The target is a bacterial addiction module toxin of the HicA family.

Target sequence: MNTATKLLNAMRQNPNDWAMAKLLTVAKQHGIEVRSTGGSHHVFSHPSAKDPLSVPAHRPIKAIYIKRFVALIDQILE

Starting nanobody, numbered sequentially along the chain: QVQLVESGGGSVQAGGSLRLSCVASGDTKYLYPLGWFRQAPGKEREGVAALNKVLDKTYYADSVKGRFTVSLDNAKNTVYLQMNSLKPEDTALYYCAATTDLNAEELNEGSYRYWGQGTQVTVSA

A model of the two together, with the target as the first chain:
Amino acid sequence: MNTATKLLNAMRQNPNDWAMAKLLTVAKQHGIEVRSTGGSHHVFSHPSAKDPLSVPAHRPIKAIYIKRFVALIDQILE
Amino acid sequence: QVQLVESGGGSVQAGGSLRLSCVASGDTKYLYPLGWFRQAPGKEREGVAALNKVLDKTYYADSVKGRFTVSLDNAKNTVYLQMNSLKPEDTALYYCAATTDLNAEELNEGSYRYWGQGTQVTVSA
């Protein structure tokens, strides 16, 4: 089981206390395009996702954004 | 595509109750916020209540808190709005709405992609 798969599973189990670097690792494994807007937000997009997801970069990332991020990956995986 | 069909509207006297239903069909797997909006004559459409499955949270406009309850039967793809202690000011066309947008603001109509045709609720004094 690779690092990104372990990270995604951990996010599902506990959405608290995550930093942007871990989201970027997961995004890279899933071919998700990431755009940074002035360092304050990262925008995650993928052709299989209905809409891009914006996540604030300040640490720690609020649990609601981790839940949204996991839901984005679920759309892509189907 | 997603289709939303509201039902349960009608006329009641002030103090009464109604339960609205909204059945979703089509590509419903990823409908995260499901919400109720209303538009009274001459007014802008406003958010009433919403449920977000991803966040496991419900949201209410201040004007309906304590009187209205939104709920979901996920097996039937049906969202409900239980409206108690109805007032004449609640008279409006009530719309069911849904979206797949994970960035959605739950009571903001601009966040919603799919809309029903509406069901009329009329509350007499």

All structures and effects below come from computed predictions, and none has been confirmed by experiment.

## Mutant 1

Predicted effect on affinity, V54→D/R113→K: strongly detrimental. In the starting design, which served as the template, V54 in CDR2 lay against the target's helical K67 and A71, and R113 in CDR3 formed a salt bridge with target D51. Burying a charge at position 54 may have been costly, and lysine may have bridged less well, but the mutant could not be docked reliably.

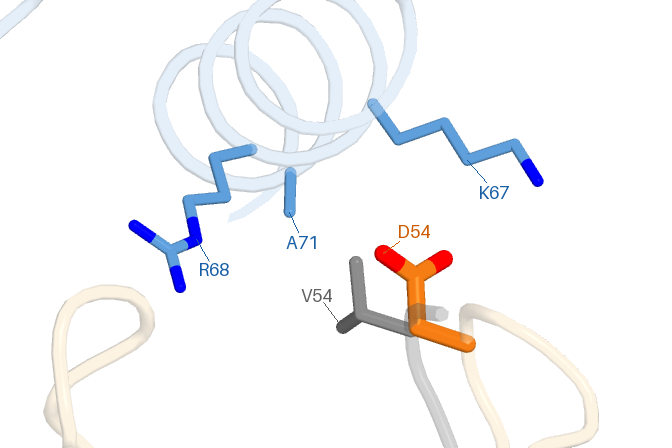
V54→D laid onto the template's pose near target K67, R68 and A71, with the old side chain gray, the new one orange and target residues blue. Throughout, dashed lines are the polar contacts of just the one model drawn; some don't hold up in repeat predictions, and the text doesn't count them.

## Mutant 2

Against the target, Y30→N made for a worse predicted binder. Y30 in CDR1 had rested on target Q75, and the mutant's position was uncertain. In this template, the smaller amide probably could not make up for the ring's contact.

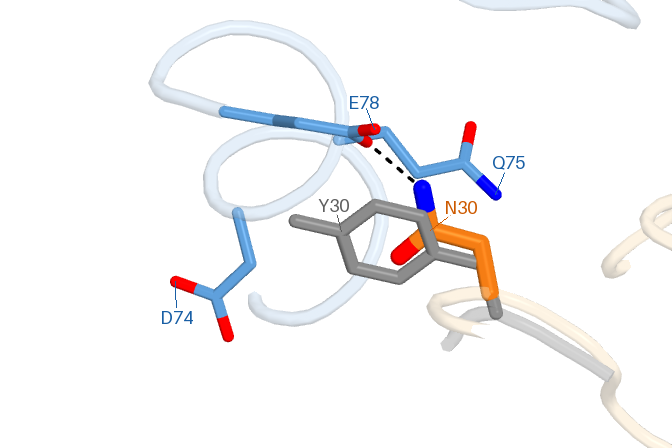
Y30→N near target D74, Q75 and E78.

## Mutant 3

For the binder carrying V54→Q/R113→A, the modelled association was strongly disfavored relative to the template. The swaps put a longer, polar side chain at the contact with target K67 and A71 and removed the charge that had paired with target D51. No dependable pose emerged, and either swap could have been responsible.

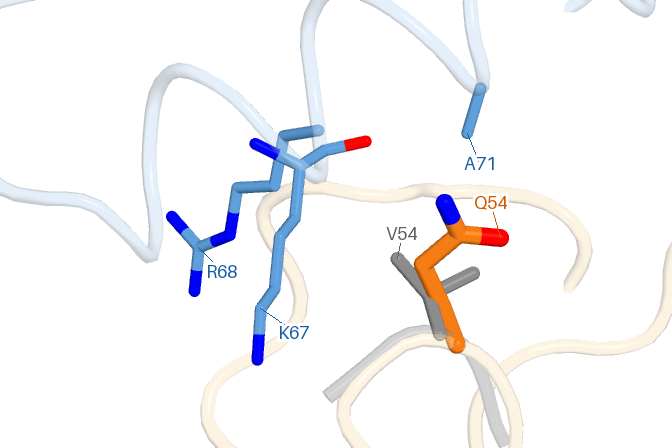
V54→Q laid onto the template's pose beside target K67, R68 and A71.

## Mutant 4

The V54→Q mutant showed much poorer predicted binding. With R113 intact, this swap alone was enough to leave the complex ill-defined. Compact, nonpolar valine presumably suited the methyl of target A71 and the hydrocarbon stem of K67 better than glutamine did.

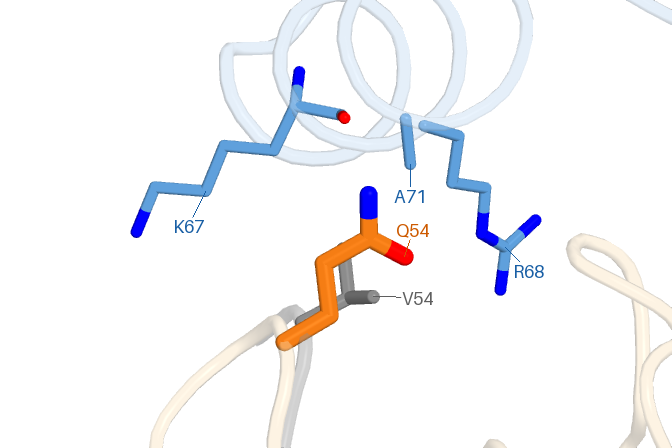
V54→Q on the template's pose, with target K67, R68 and A71.

## Mutant 5

Relative to the template, V54→S/L55→I weakened the predicted association. These CDR2 neighbors had together covered target I64, K67 and A71. Serine offered less nonpolar surface and isoleucine branched closer to the backbone, so either may have loosened the fit. The mutant had no reliable placement.

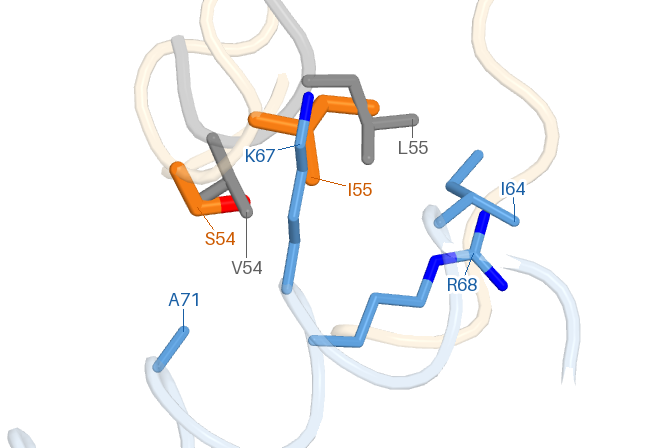
V54→S/L55→I near target I64, K67, R68 and A71.

## Mutant 6

With L102→Y, predicted binding went down sharply. L102 in CDR3 had nestled against target A71 and L72 while its backbone hydrogen-bonded to target R68. The mutant found no convincing pose, perhaps because a bulky ring with a polar tip did not fit the leucine's place.

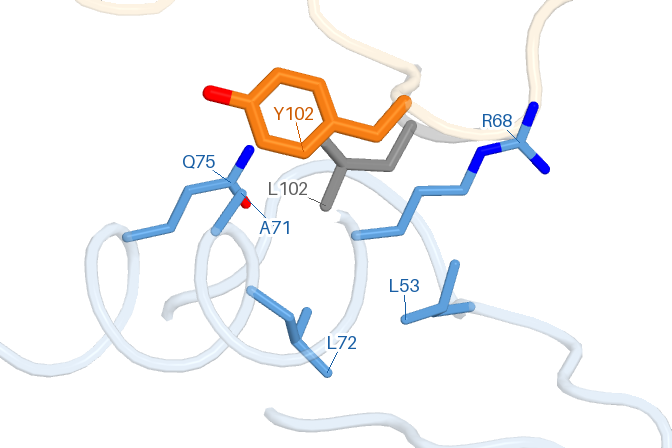
L102→Y laid onto the template's pose among target L53, R68, A71, L72 and Q75.

## Mutant 7

Predicted effect on affinity, D27→R/T100→L: beneficial. D27 in CDR1 had made no lasting contact, whereas R27 hydrogen-bonded to the backbone of target Q75 and lay against E78. A positive side chain plausibly suited this acidic end of the target.

In CDR3, T100 had touched target K50, while L100 instead hydrogen-bonded to target Q75 through its own backbone. Binder Y30 lost its packing on Q75. Neither swap could be credited alone, and both were carried into the new template.

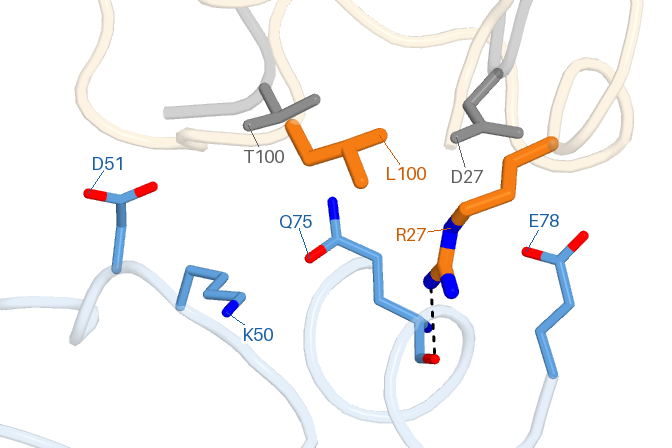
D27→R/T100→L with target K50, D51, Q75 and E78.

## Mutant 8

Against the target, V54→F/D101→N made for a far worse predicted binder. Phenylalanine may have been too large for valine's place on target K67 and A71. In CDR3, asparagine removed a negative charge that had sat close to target D51, in principle a relief. Without a trustworthy pose, the two effects could not be separated.

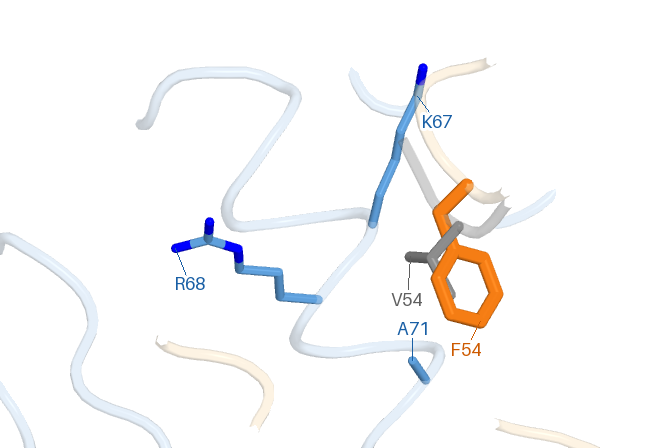
V54→F beside target K67, R68 and A71.

## Mutant 9

For the binder carrying Y32→H/N103→F, the computed association was heavily disfavored relative to the template. Y32 in CDR1 had leaned on target Q75, and N103 in CDR3 had hydrogen-bonded to the backbone of target P52 and touched L53. Phenylalanine's side chain could not form that bond, and histidine offered a smaller ring. Either might explain why no clear pose was found.

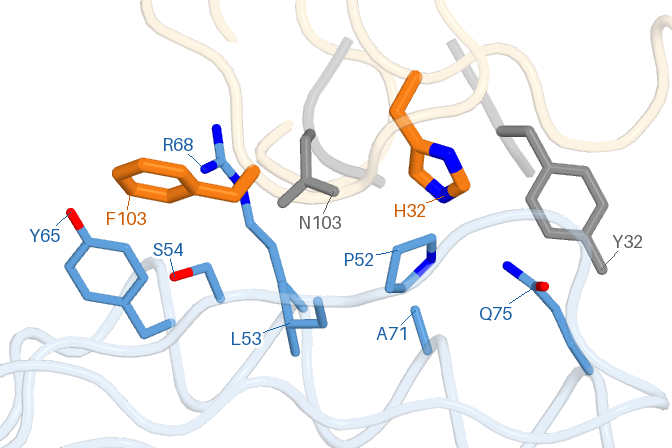
Y32→H/N103→F with target P52, L53, S54, Y65, R68, A71 and Q75.

## Mutant 10

The Y30→E/D101→Q mutant showed far poorer predicted binding. In this template Y30 lay on target D74, so glutamate probably brought like charges together. Glutamine removed the charge beside target D51 but lengthened the side chain. The complex was too uncertain to show which mattered.

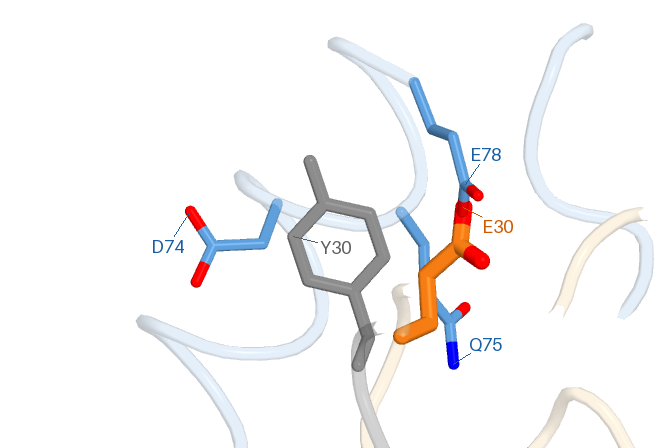
Y30→E laid onto the template's pose near target D74, Q75 and E78.

## Mutant 11

Relative to the template, R27→D/K29→S greatly weakened the modelled association. R27 had engaged target Q75 and E78, while K29, also in CDR1, had only grazed E78. Trading two positive charges for a negative one beside a glutamate was a likely cause, though the mutant gave no firm pose.

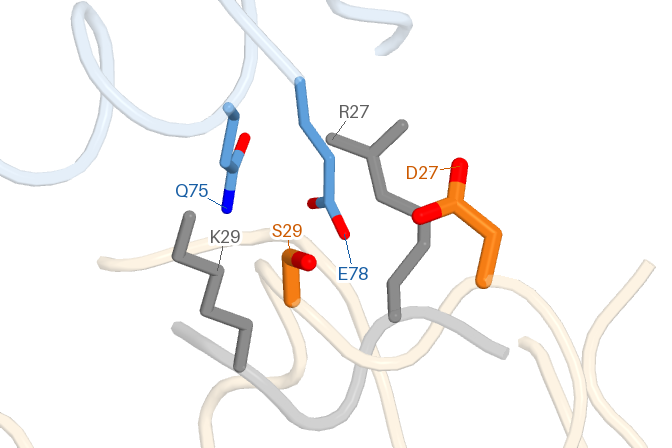
R27→D/K29→S laid onto the template's pose near target Q75 and E78.

## Mutant 12

With D101→S/L102→H, predicted binding fell steeply. D101 had sat against target D51, and L102 had contacted target R68, A71, L72 and Q75. The mutant could not be placed with confidence. A polar ring at the leucine's site would echo the trouble with tyrosine, although serine may have contributed.

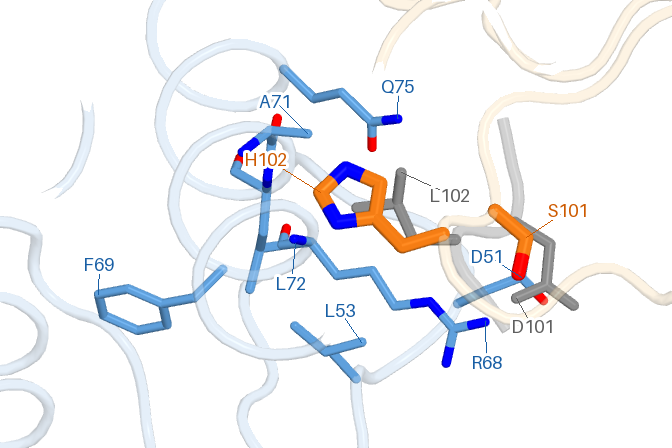
D101→S/L102→H on the template's pose, with target D51, L53, R68, A71, L72 and Q75.

## Mutant 13

Predicted effect on affinity, L100→F/N103→H: severely detrimental. The backbone of L100 had bonded to target Q75, and the side chain of N103 to the backbone of target P52. Two rings may have crowded CDR3 out of that arrangement, but no reliable structure was available to show it.

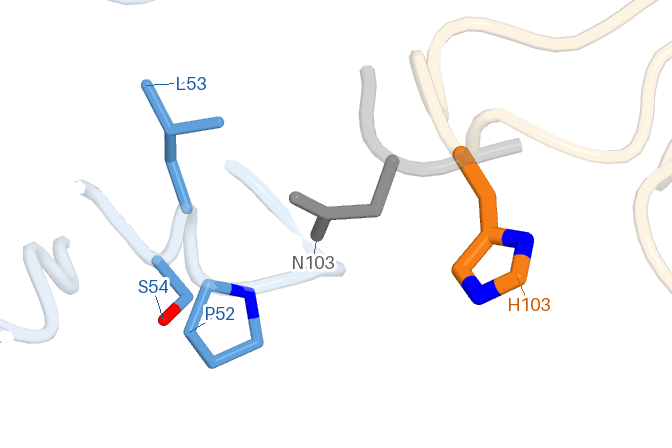
N103→H laid onto the template's pose beside target P52, L53 and S54.

## Mutant 14

Against the target, P33→A made for a much better predicted binder. Neither proline nor alanine at this CDR1 position kept steady contact with the target, so the effect appeared indirect. Binder Y30 gained a hydrogen bond from its backbone to target Q75, and Y32 gained one to target R68, while L102 stopped packing on R68. Removing proline's backbone constraint may have let CDR1 settle more favorably. This mutant became the template.

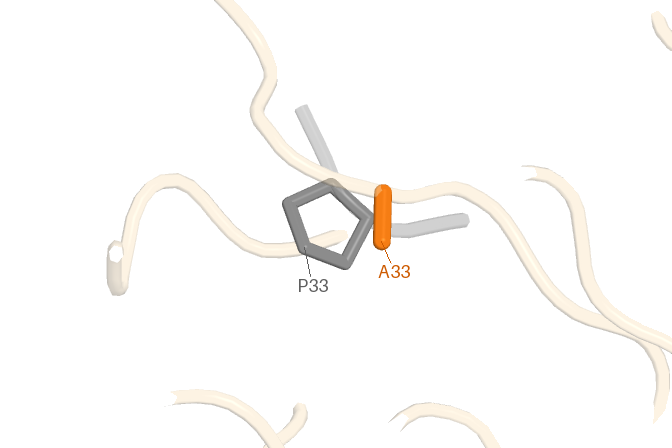
P33→A, with no target residue close enough to be drawn.

## Mutant 15

For the binder carrying R27→D/Y32→F, the predicted association was strongly disfavored relative to the template. R27 now had a salt bridge with target E78 as well as its bond to the Q75 backbone, and Y32 both touched and hydrogen-bonded to target R68. The swaps reversed the charge of one and removed the hydroxyl of the other. Either could account for the ill-defined complex.

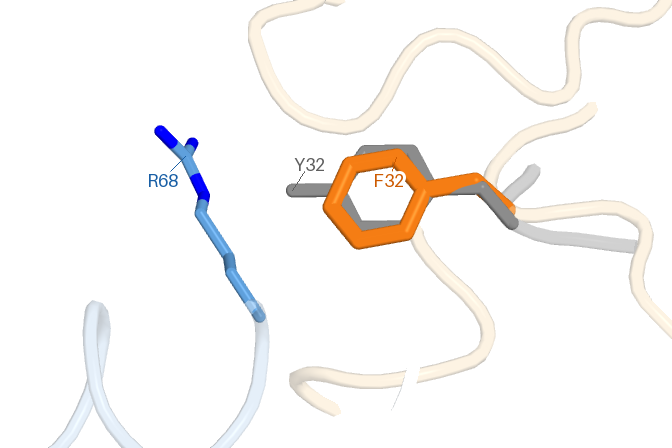
Y32→F beside target R68.

## Mutant 16

The L100→T/L102→E mutant showed much poorer computed binding. Both leucines had packed against target Q75, and L102 also against A71 and L72. No dependable pose resulted. Threonine had been tolerated in the starting design, so a charge on the nonpolar patch seemed the likelier cause, though this was not tested alone.

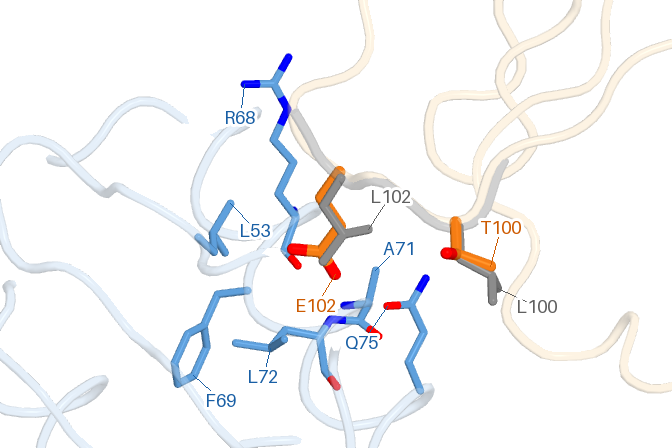
L100→T/L102→E on the template's pose, with target L53, R68, A71, L72 and Q75.

## Mutant 17

Relative to the template, Y30→N/D101→N strengthened the predicted association. Y30 had lain on target D74 and E78. N30 gave up E78, but touched D74 and Q75, added a hydrogen bond to the D74 backbone and kept its own backbone bond to Q75. N101 stayed against target D51 without the like charge, and binder R113 gained contact with target K50.

Both swaps were kept, although each had appeared in a losing mutant. Y30→N may have needed the altered CDR1 or its new partner, and the loss in mutant 8 may have come from V54→F.

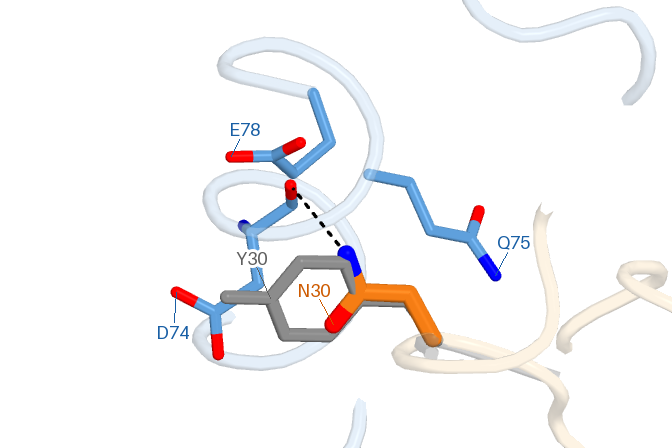
Y30→N near target D74, Q75 and E78.

## The resulting design

The best design carried D27→R/Y30→N/P33→A/T100→L/D101→N. It had a confidently modelled interface and was predicted to bind far better than the starting nanobody.

Final sequence: QVQLVESGGGSVQAGGSLRLSCVASGRTKNLYALGWFRQAPGKEREGVAALNKVLDKTYYADSVKGRFTVSLDNAKNTVYLQMNSLKPEDTALYYCAATLNLNAEELNEGSYRYWGQGTQVTVSA

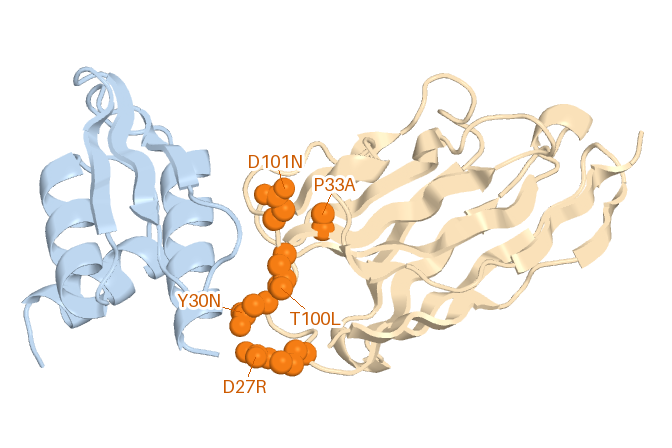
The whole final complex, with the target pale blue, the binder pale orange and side chains that differ from the start as orange spheres.

## What the target wants

The predictions favored aliphatic side chains along the target's helix, with binder V54 and L55 covering I64, K67 and A71, and binder L102 on A71, L72 and Q75. Every mutant that altered V54 or L102 fared worse, and V54→Q and L102→Y each did so alone. Polar, charged and aromatic replacements looked best avoided at both positions.

Around that core, the favored side chains were hydrogen-bond partners: binder Y32 for target R68, N103 for the P52 backbone and N30 for the D74 backbone, the last only in the later background. Binder L100 held target Q75 through packing and a backbone bond. Mutants with rings at 100 or 103 lost, though always with a second swap present.

Near the target's acidic residues, the predictions favored positive or neutral partners: binder R27 by E78, whose backbone it bonded in the final model, and N101 by D51. Acidic side chains at binder 27, 30 and 101 looked best avoided, on evidence from paired swaps. Binder R113 ended up near the like-charged target K50 with no salt bridge to D51, leaving its role unsettled. Finally, the predictions clearly favored alanine over proline at binder position 33, which made no steady contact itself but seemed to shape how CDR1 met the target.